A methionine lies in the middle of this site, on a target helix that runs from a greasy patch of leucine and isoleucine toward a cluster of lysines and arginines. The target is a YdhG-like domain-containing protein from Hyphomicrobiales, possibly one domain of it, and the binder is a 90-residue helical miniprotein. All structures and outcomes here are computed predictions, and none has been measured.

Target: MKSPPISAEVAAVFRNYPPSIRTCLIEVRQLIFSVAASTEEIGPLSETLKWGEPAYLTEVSKSGSTIRLGRISGQPNLCAIYFNCKTTLLDSFRAQFADVLTLSGDRAIILDPDRALPRAPLQICLLMALTYHRAKQLAIKKRARQRNAR

Starting binder: GKKSSEEDDFEAAQMEILLRAELRKQGFKDEKEIRDLAEAFVHLFRRFKKGGTDFISAFLYYLASLPPKEASKVLKELRAKFEKDKKARQ

The predicted pose of the binder on its target:
């Protein structure tokens, strides 16, 4: 599985992380691109900085909500995957994966870089985020068809 | 259950998209077949009361934990069972 090279601007942010956090978040980055590559609905990802943090957007397809990677204020040994707090994503993650993921508030999956990445539940969460708006559109379309068929 | 009908439909749509992705990962190539199967699986799984979408999530988690060859076999067996059940209802 391959991911595109990191742009110079984003690479500088990754270089400034402590080594264990850098390794963890690069692995998450690889997973984000792997999910997008295997999912036709997502299309190409845009990689940029939001508030100085690596961010992944579905600007071409508009299929998903923004994912950000970063550190946690006050917890220098941990890192996180951040999601848009206006979505219901964390509610969904909590309903499905509370026993296997560490979830904080309405915006974060907390990661311990000294532990193995929980790849299977993360893949599902990332796919849910990257197809969030597509799923809303699909649900609306199906409800409209049901109403018209009556 | 405190979920609205709209929340249930959104979660089902999420699971349908996840199932399409898993079917493609396992080597299914016909996009019409992928869409039809994913929709059918979601419809079937929603009949498991008290979190039909929770069952789909657990199923996807289970598939992700298997070697790809074994995950493909499970999906093909479900396809066969779905076609059998569809005939039985005709």
């Amino acid at each position: 599985m391959k991911s595109p090279p990191i742009s110079a601007e984003v690479a500088a942010v990754f270089r400034n992380y402590p080594p264990s956090i850098r390794t963890c978040l690069i692995e998450v980055r690889q997973l984000i691109f792997s999910v997008a590559a295997s999912t036709e609905e997502i299309g190409p990802l845009s990689e940029t900085l939001k508030w100085g943090e690596p961010a992944y957007l579905t600007e071409v397809s508009k299929s998903g909500s923004t994912i950000r990677l970063g550190r946690i204020s006050g917890q220098p040994n941990l890192c996180a995957i951040y999601f848009n707090c206006k979505t219901t994503l964390l509610d969904s993650f909590r309903a499905q994966f509370a026993d296997v993921l560490t979830l904080s508030g309405d915006r974060a999956i907390i990661l311990d870089p000294d532990r193995a990445l929980p790849r299977a539940p993360l893949q599902i969460c990332l796919l849910m985020a990257l197809t969030y708006h597509r799923a809303k559109q699909l649900a609306i379309k199906k409800r409209a068809r049901q109403r018209n068929a009556r | 259950g405190k979920k609205s009908s709209e929340e249930d439909d959104f979660e089902a749509a999420q699971m349908e998209i996840l199932l399409r992705a898993e079917l493609r990962k396992q080597g299914f190539k016909d996009e019409k077949e992928i869409r039809d199967l994913a929709e059918a699986f979601v419809h079937l799984f929603r009949r498991f009361k008290k979190g039909g979408t929770d069952f789909i999530s657990a199923f996807l988690y289970y598939l992700a934990s298997l070697p790809p060859k074994e995950a493909s076999k499970v999906l093909k067996e479900l396809r066969a069972k779905f076609e059998k059940d569809k005939k039985a209802r005709q």

Each round edits the template, meaning the best binder so far, and is judged against it.

Round 1 is Tyr61Lys, in binder helix 3, where the tyrosine rests on target Phe97, Ala120 and Pro121. The variant is predicted to bind about equally well, and the template stays. The lysine only grazes Phe97, but binder Leu18 picks up target Ile124, which may compensate.

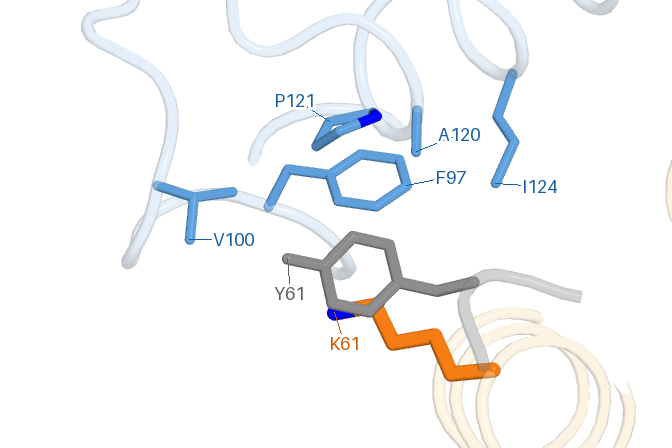
Tyr61Lys near target Phe97, Ala120 and Pro121, with the old side chain gray, the new one orange and target residues blue. In every panel, a dashed line is a polar contact in that particular model; the text follows the consensus of the predictions, so the two can differ.

Round 2 is Glu16Asp, in helix 1. The glutamate lies against target Leu138 and forms a salt bridge with Lys142. With this edit, the modelled hold loosens sharply, and it is dropped. No reliable bound structure emerges. Aspartate keeps the charge but is one carbon shorter, so reach probably matters here.

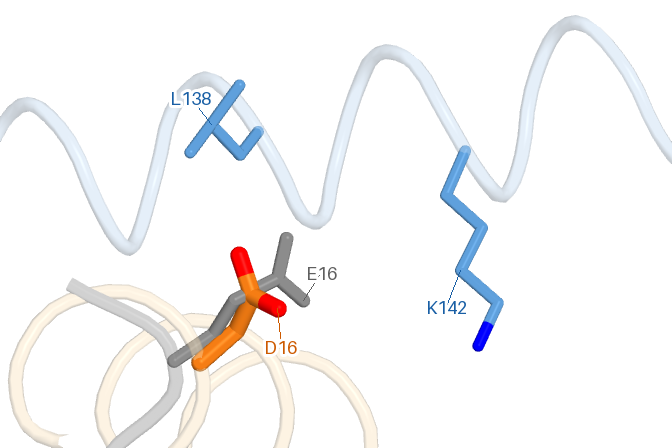
Glu16Asp with target Leu138 and Lys142.

Round 3 is Ile17Leu, at a helix 1 residue touching target Thr131, Arg134, Ala135 and Leu138. The predicted effect is a tighter hold, and this becomes the template. Leucine trades Thr131 for Glu41 and keeps the rest. Branching farther from the backbone, it may suit both the helix and this surface better.

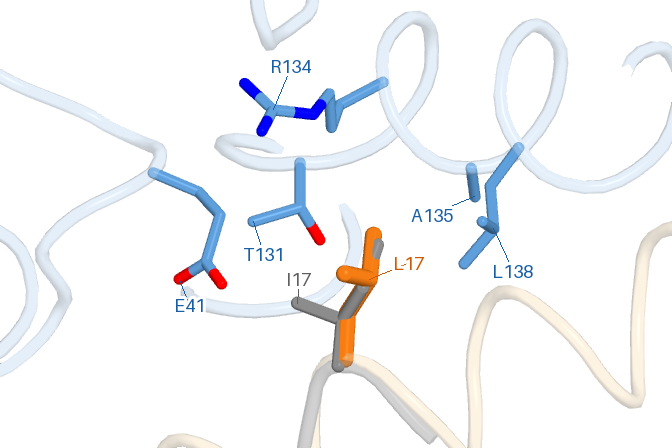
Ile17Leu with target Glu41, Thr131, Arg134, Ala135 and Leu138.

Round 4 combines Ser57Phe and Ala64Phe in helix 3. The serine hydrogen-bonds to target Gln96, and the alanine just brushes Ala120. Computed binding improves, and both edits are carried forward. Phe57 meets target Gln96 and Met128, while Phe64 covers Ala120, Gln123, Ile124 and Leu127. Binder Met15 also reaches Met128, and Asp54 now supplies a hydrogen bond to Gln96. Burying more greasy surface likely helps, though neither ring can be credited alone.

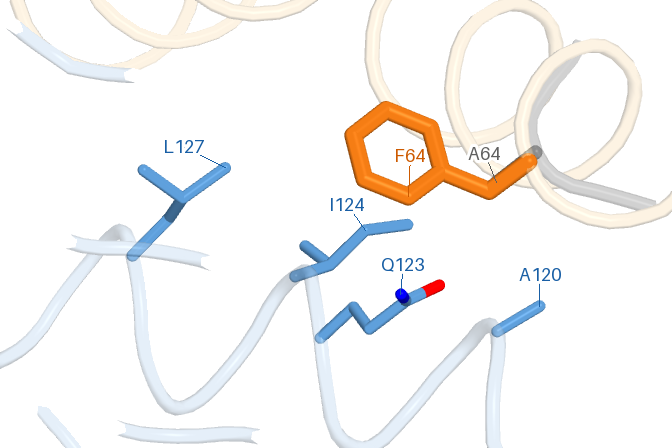
Ala64Phe with target Ala120, Gln123, Ile124 and Leu127.

Round 5 makes Glu6Ser and Arg20Tyr in helix 1. The glutamate hardly touches target Arg143, and the arginine forms a salt bridge with Glu41. Predicted binding strength falls, so the pair is discarded. Ser6 remains marginal, and Tyr20 leans on Glu41 without a charge to offer. Binder Leu17 and Arg24 also lose Glu41, and Phe64 loses Leu127. The broken salt bridges are a plausible cause, but the edits are not separated.

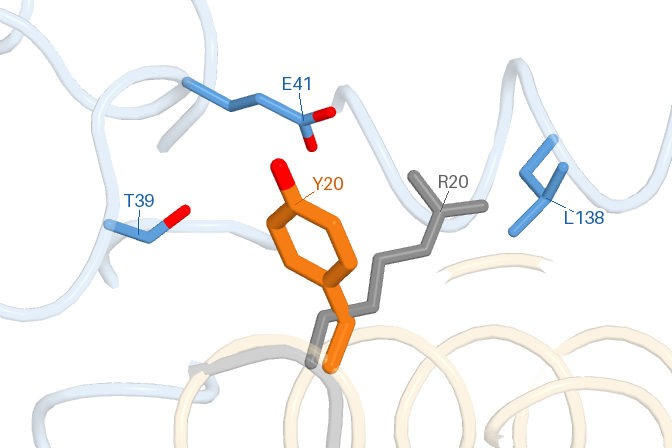
Arg20Tyr with target Thr39, Glu41 and Leu138.

Round 6 is Leu18Ile, where helix 1 meets target Ile124, Leu127 and Met128. The edit strengthens modelled binding and enters the template. Isoleucine keeps only Leu127, while binder Phe57 gains target Phe97. Neighboring side chains may settle better, but the contacts alone do not account for the gain.

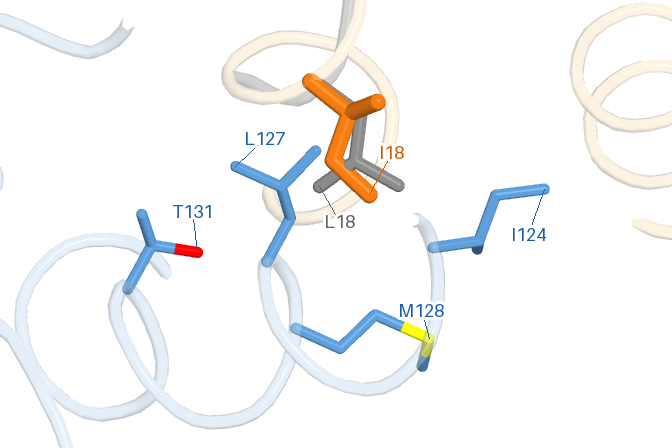
Leu18Ile with target Ile124, Leu127, Met128 and Thr131.

Round 7 is Glu22Ile, at a helix 1 position with no lasting target contact. The variant is predicted to bind worse and is set aside. Isoleucine finds no partner either, so the contacts leave the result unexplained.

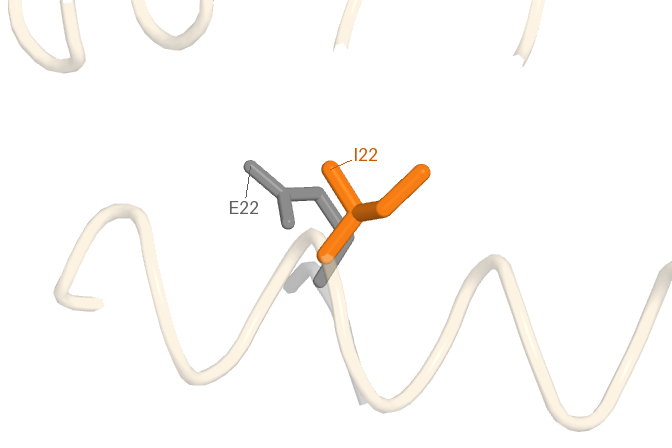
Glu22Ile, with no target residue close enough to draw.

Round 8 pairs Asp9Val with Phe64Met. The aspartate, in helix 1, forms a salt bridge with target Arg143, and the ring spans Ala120, Gln123, Ile124 and Leu127. With these edits, the computed hold loosens, and neither is kept. Val9 touches Ala139 and Arg143 without pairing charges, and Met64 retains just Ile124. Either loss could be responsible.

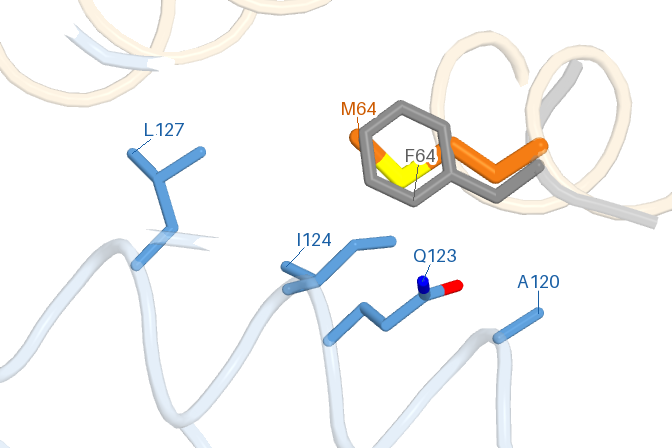
Phe64Met with target Ala120, Gln123, Ile124 and Leu127.

Round 9 is Asp9Glu, at the same partner of target Arg143. The predicted hold is neither tighter nor looser, and aspartate stays. Glutamate only skims Ala139 and Arg143, which suggests that this particular salt bridge is dispensable.

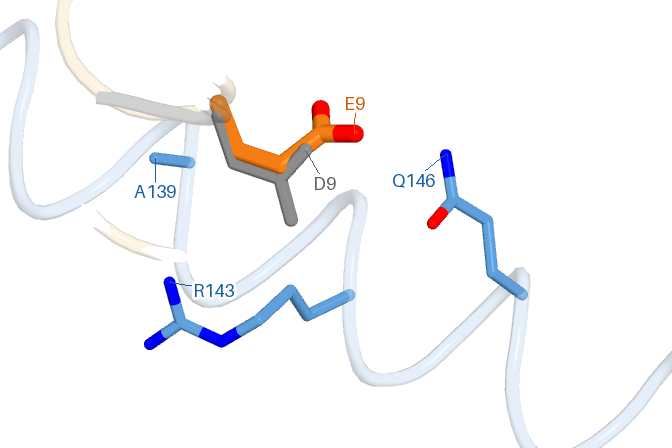
Asp9Glu with target Ala139, Arg143 and Gln146.

Round 10 makes Met15Tyr and Phe64Leu. The methionine, in helix 1, rests on target Met128, and the phenylalanine on the patch around Ile124. Modelled binding is impaired, and the template stands. Tyr15 barely reaches Gln96, Leu64 holds only Ile124, and binder Phe57 slips off Met128. Thinner hydrophobic packing, from either edit or both, is the likely cost.

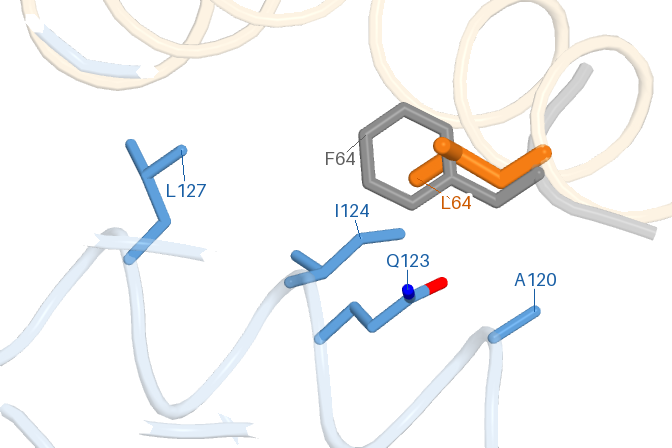
Phe64Leu with target Ala120, Gln123, Ile124 and Leu127.

Round 11 is Glu39Asp, in helix 2, where the glutamate forms salt bridges with target Lys142 and Arg145. Predicted binding strength holds steady, and the edit is not adopted. Aspartate still pairs with Lys142, which appears to be enough.

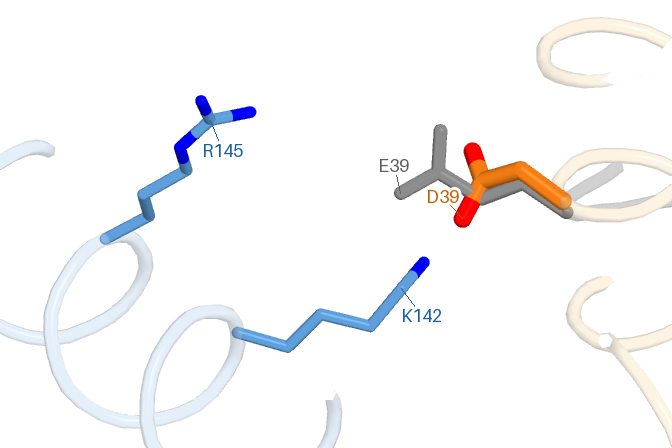
Glu39Asp with target Lys142 and Arg145.

Round 12 is Arg24Lys, in helix 1. The arginine touches target Glu40 and forms a salt bridge with Glu41. The edit leaves computed binding much as it is, so arginine remains. Lysine pairs with Glu40 instead, while binder Ala21 gains target Ser38 and Leu17 loses Glu41. These adjacent acids seem to accept either positive side chain.

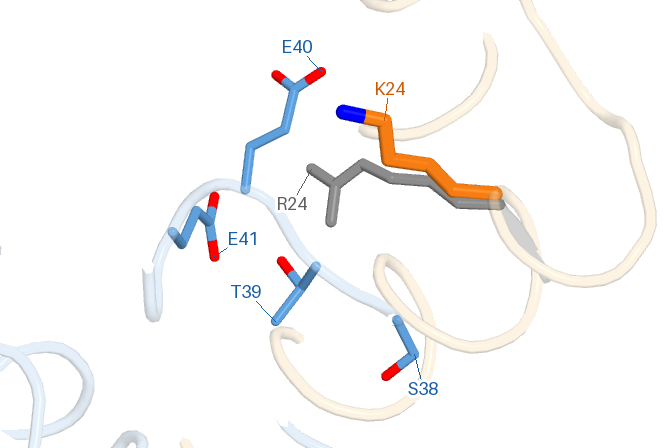
Arg24Lys with target Ser38, Thr39, Glu40 and Glu41.

Round 13 is Leu44Tyr, at a helix 2 residue with no consistent target contact. The variant is expected to bind about equally well, and the template is unchanged. Tyrosine also stays clear of the target, which probably explains the indifference.

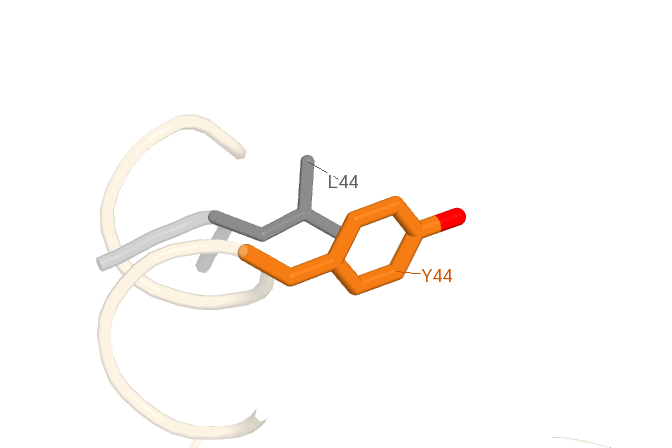
Leu44Tyr, with no target residue near enough to show.

Round 14 is Glu16Trp, replacing the glutamate that meets target Leu138 and Lys142. With this edit, the predicted hold loosens greatly, and it is rejected. Tryptophan touches Leu138 but cannot form the salt bridge. Binder Glu39 also loses its bridge to Lys142, and Ala13 loses Leu138. Taken with the aspartate result, this suggests that the position needs both negative charge and glutamate's length.

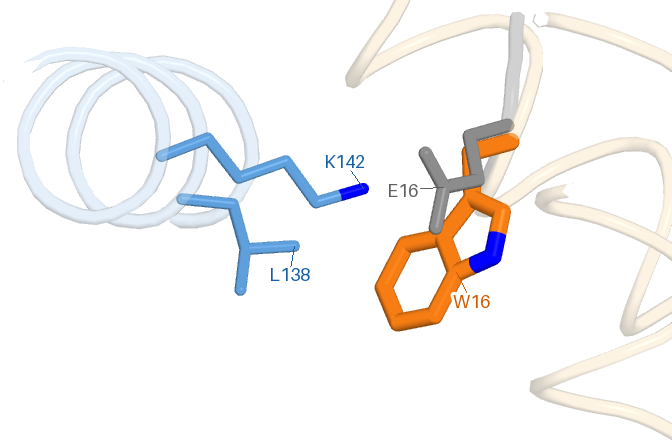
Glu16Trp with target Leu138 and Lys142.

Round 15 joins Glu6Asp and Phe64Ile. The glutamate now lies against target Arg143, and the ring covers the patch from Ala120 to Leu127. The modelled effect is a looser hold, and both edits are dropped. Asp6 gains a salt bridge to Arg143, but Ile64 keeps only Ala120 and Ile124, and binder Phe57 loses target Phe97. Reduced coverage again points to position 64, though that edit is not isolated.

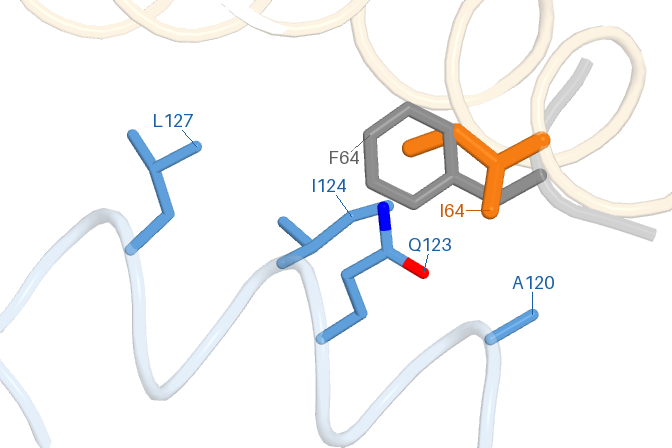
Phe64Ile with target Ala120, Gln123, Ile124 and Leu127.

Round 16 makes Phe10His and Leu60Ile. The phenylalanine, in helix 1, sits against target Tyr132, Ala135 and Lys136, and the leucine, in helix 3, scarcely touches Ile124. Predicted binding improves, and the pair joins the template. His10 keeps the old ring's partners and adds a hydrogen bond to the Tyr132 backbone, while Ile60 settles onto Ile124. Either the polar anchor or the closer packing could explain the gain.

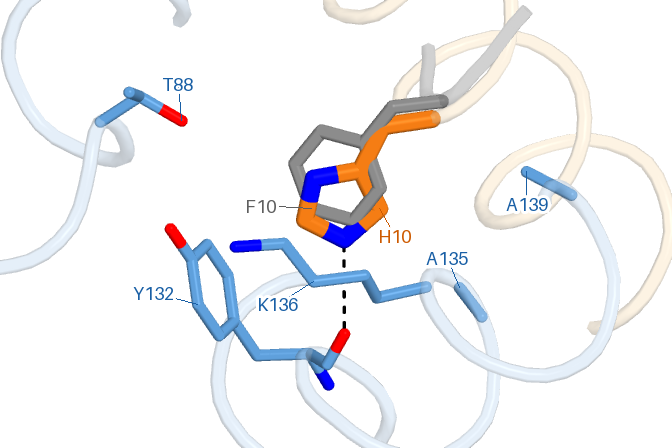
Phe10His with target Thr88, Tyr132, Ala135, Lys136 and Ala139.

Round 17 combines Ile18Lys and Phe64Ala. Both old side chains touch target Leu127, and the ring also meets Ala120, Gln123 and Ile124. Computed binding strength drops steeply, and the template is retained. The complex has no dependable predicted arrangement. Adding a charge beside the greasy patch while removing its cover probably undermines the interface, in unknown proportions.

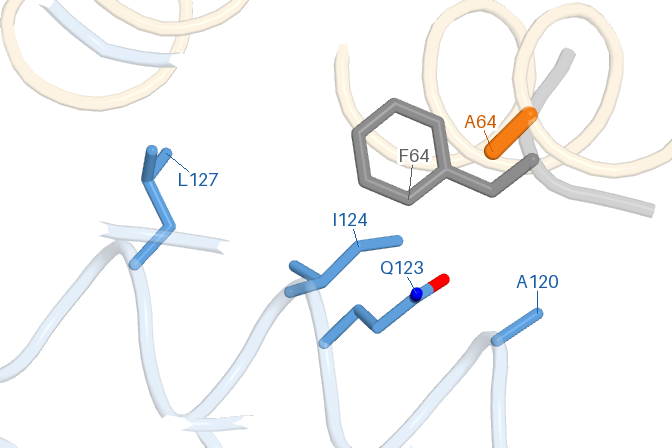
Phe64Ala with target Ala120, Gln123, Ile124 and Leu127.

The best design is the template from round 16, carrying Phe10His, Ile17Leu, Leu18Ile, Ser57Phe, Leu60Ile and Ala64Phe. It is predicted to bind far better than the starting binder, with a confidently modelled interface.

Final binder: GKKSSEEDDHEAAQMELILRAELRKQGFKDEKEIRDLAEAFVHLFRRFKKGGTDFIFAFIYYLFSLPPKEASKVLKELRAKFEKDKKARQ

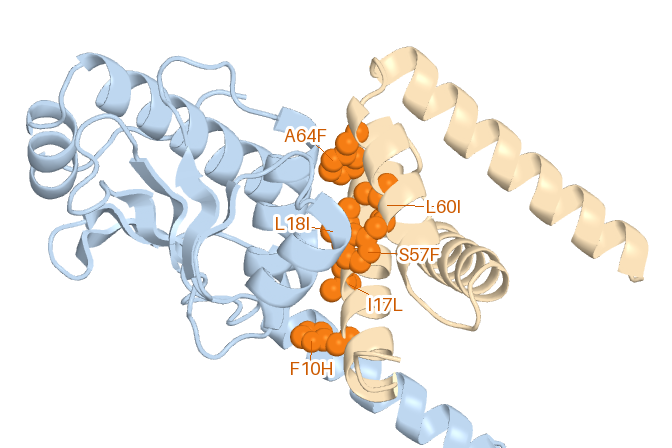
The final complex, with the target pale blue, the binder pale orange and side chains that differ from the start as orange spheres.

The predictions favor a binder that covers the target's Ile124, Leu127 and Met128 with hydrophobic side chains: phenylalanines at binder positions 57 and 64, isoleucines at 18 and 60, and methionine at 15. Every variant giving up Phe64 fares worse, though each carries a second edit. Farther along the target helix, they favor leucine at binder position 17 against Ala135 and Leu138, and histidine at 10, where it can hydrogen-bond to the Tyr132 backbone.

Among the charges, the clearest preference is for binder Glu16 facing target Lys142. Positive residues at binder positions 20 and 24 suit target Glu40 and Glu41, with lysine tolerated at 24, and either acid serves at 9 and 39. The predictions argue against shortening Glu16 or swapping it for a bulky neutral ring, against isoleucine at 22, and against stripping hydrophobic cover from the patch around target Leu127.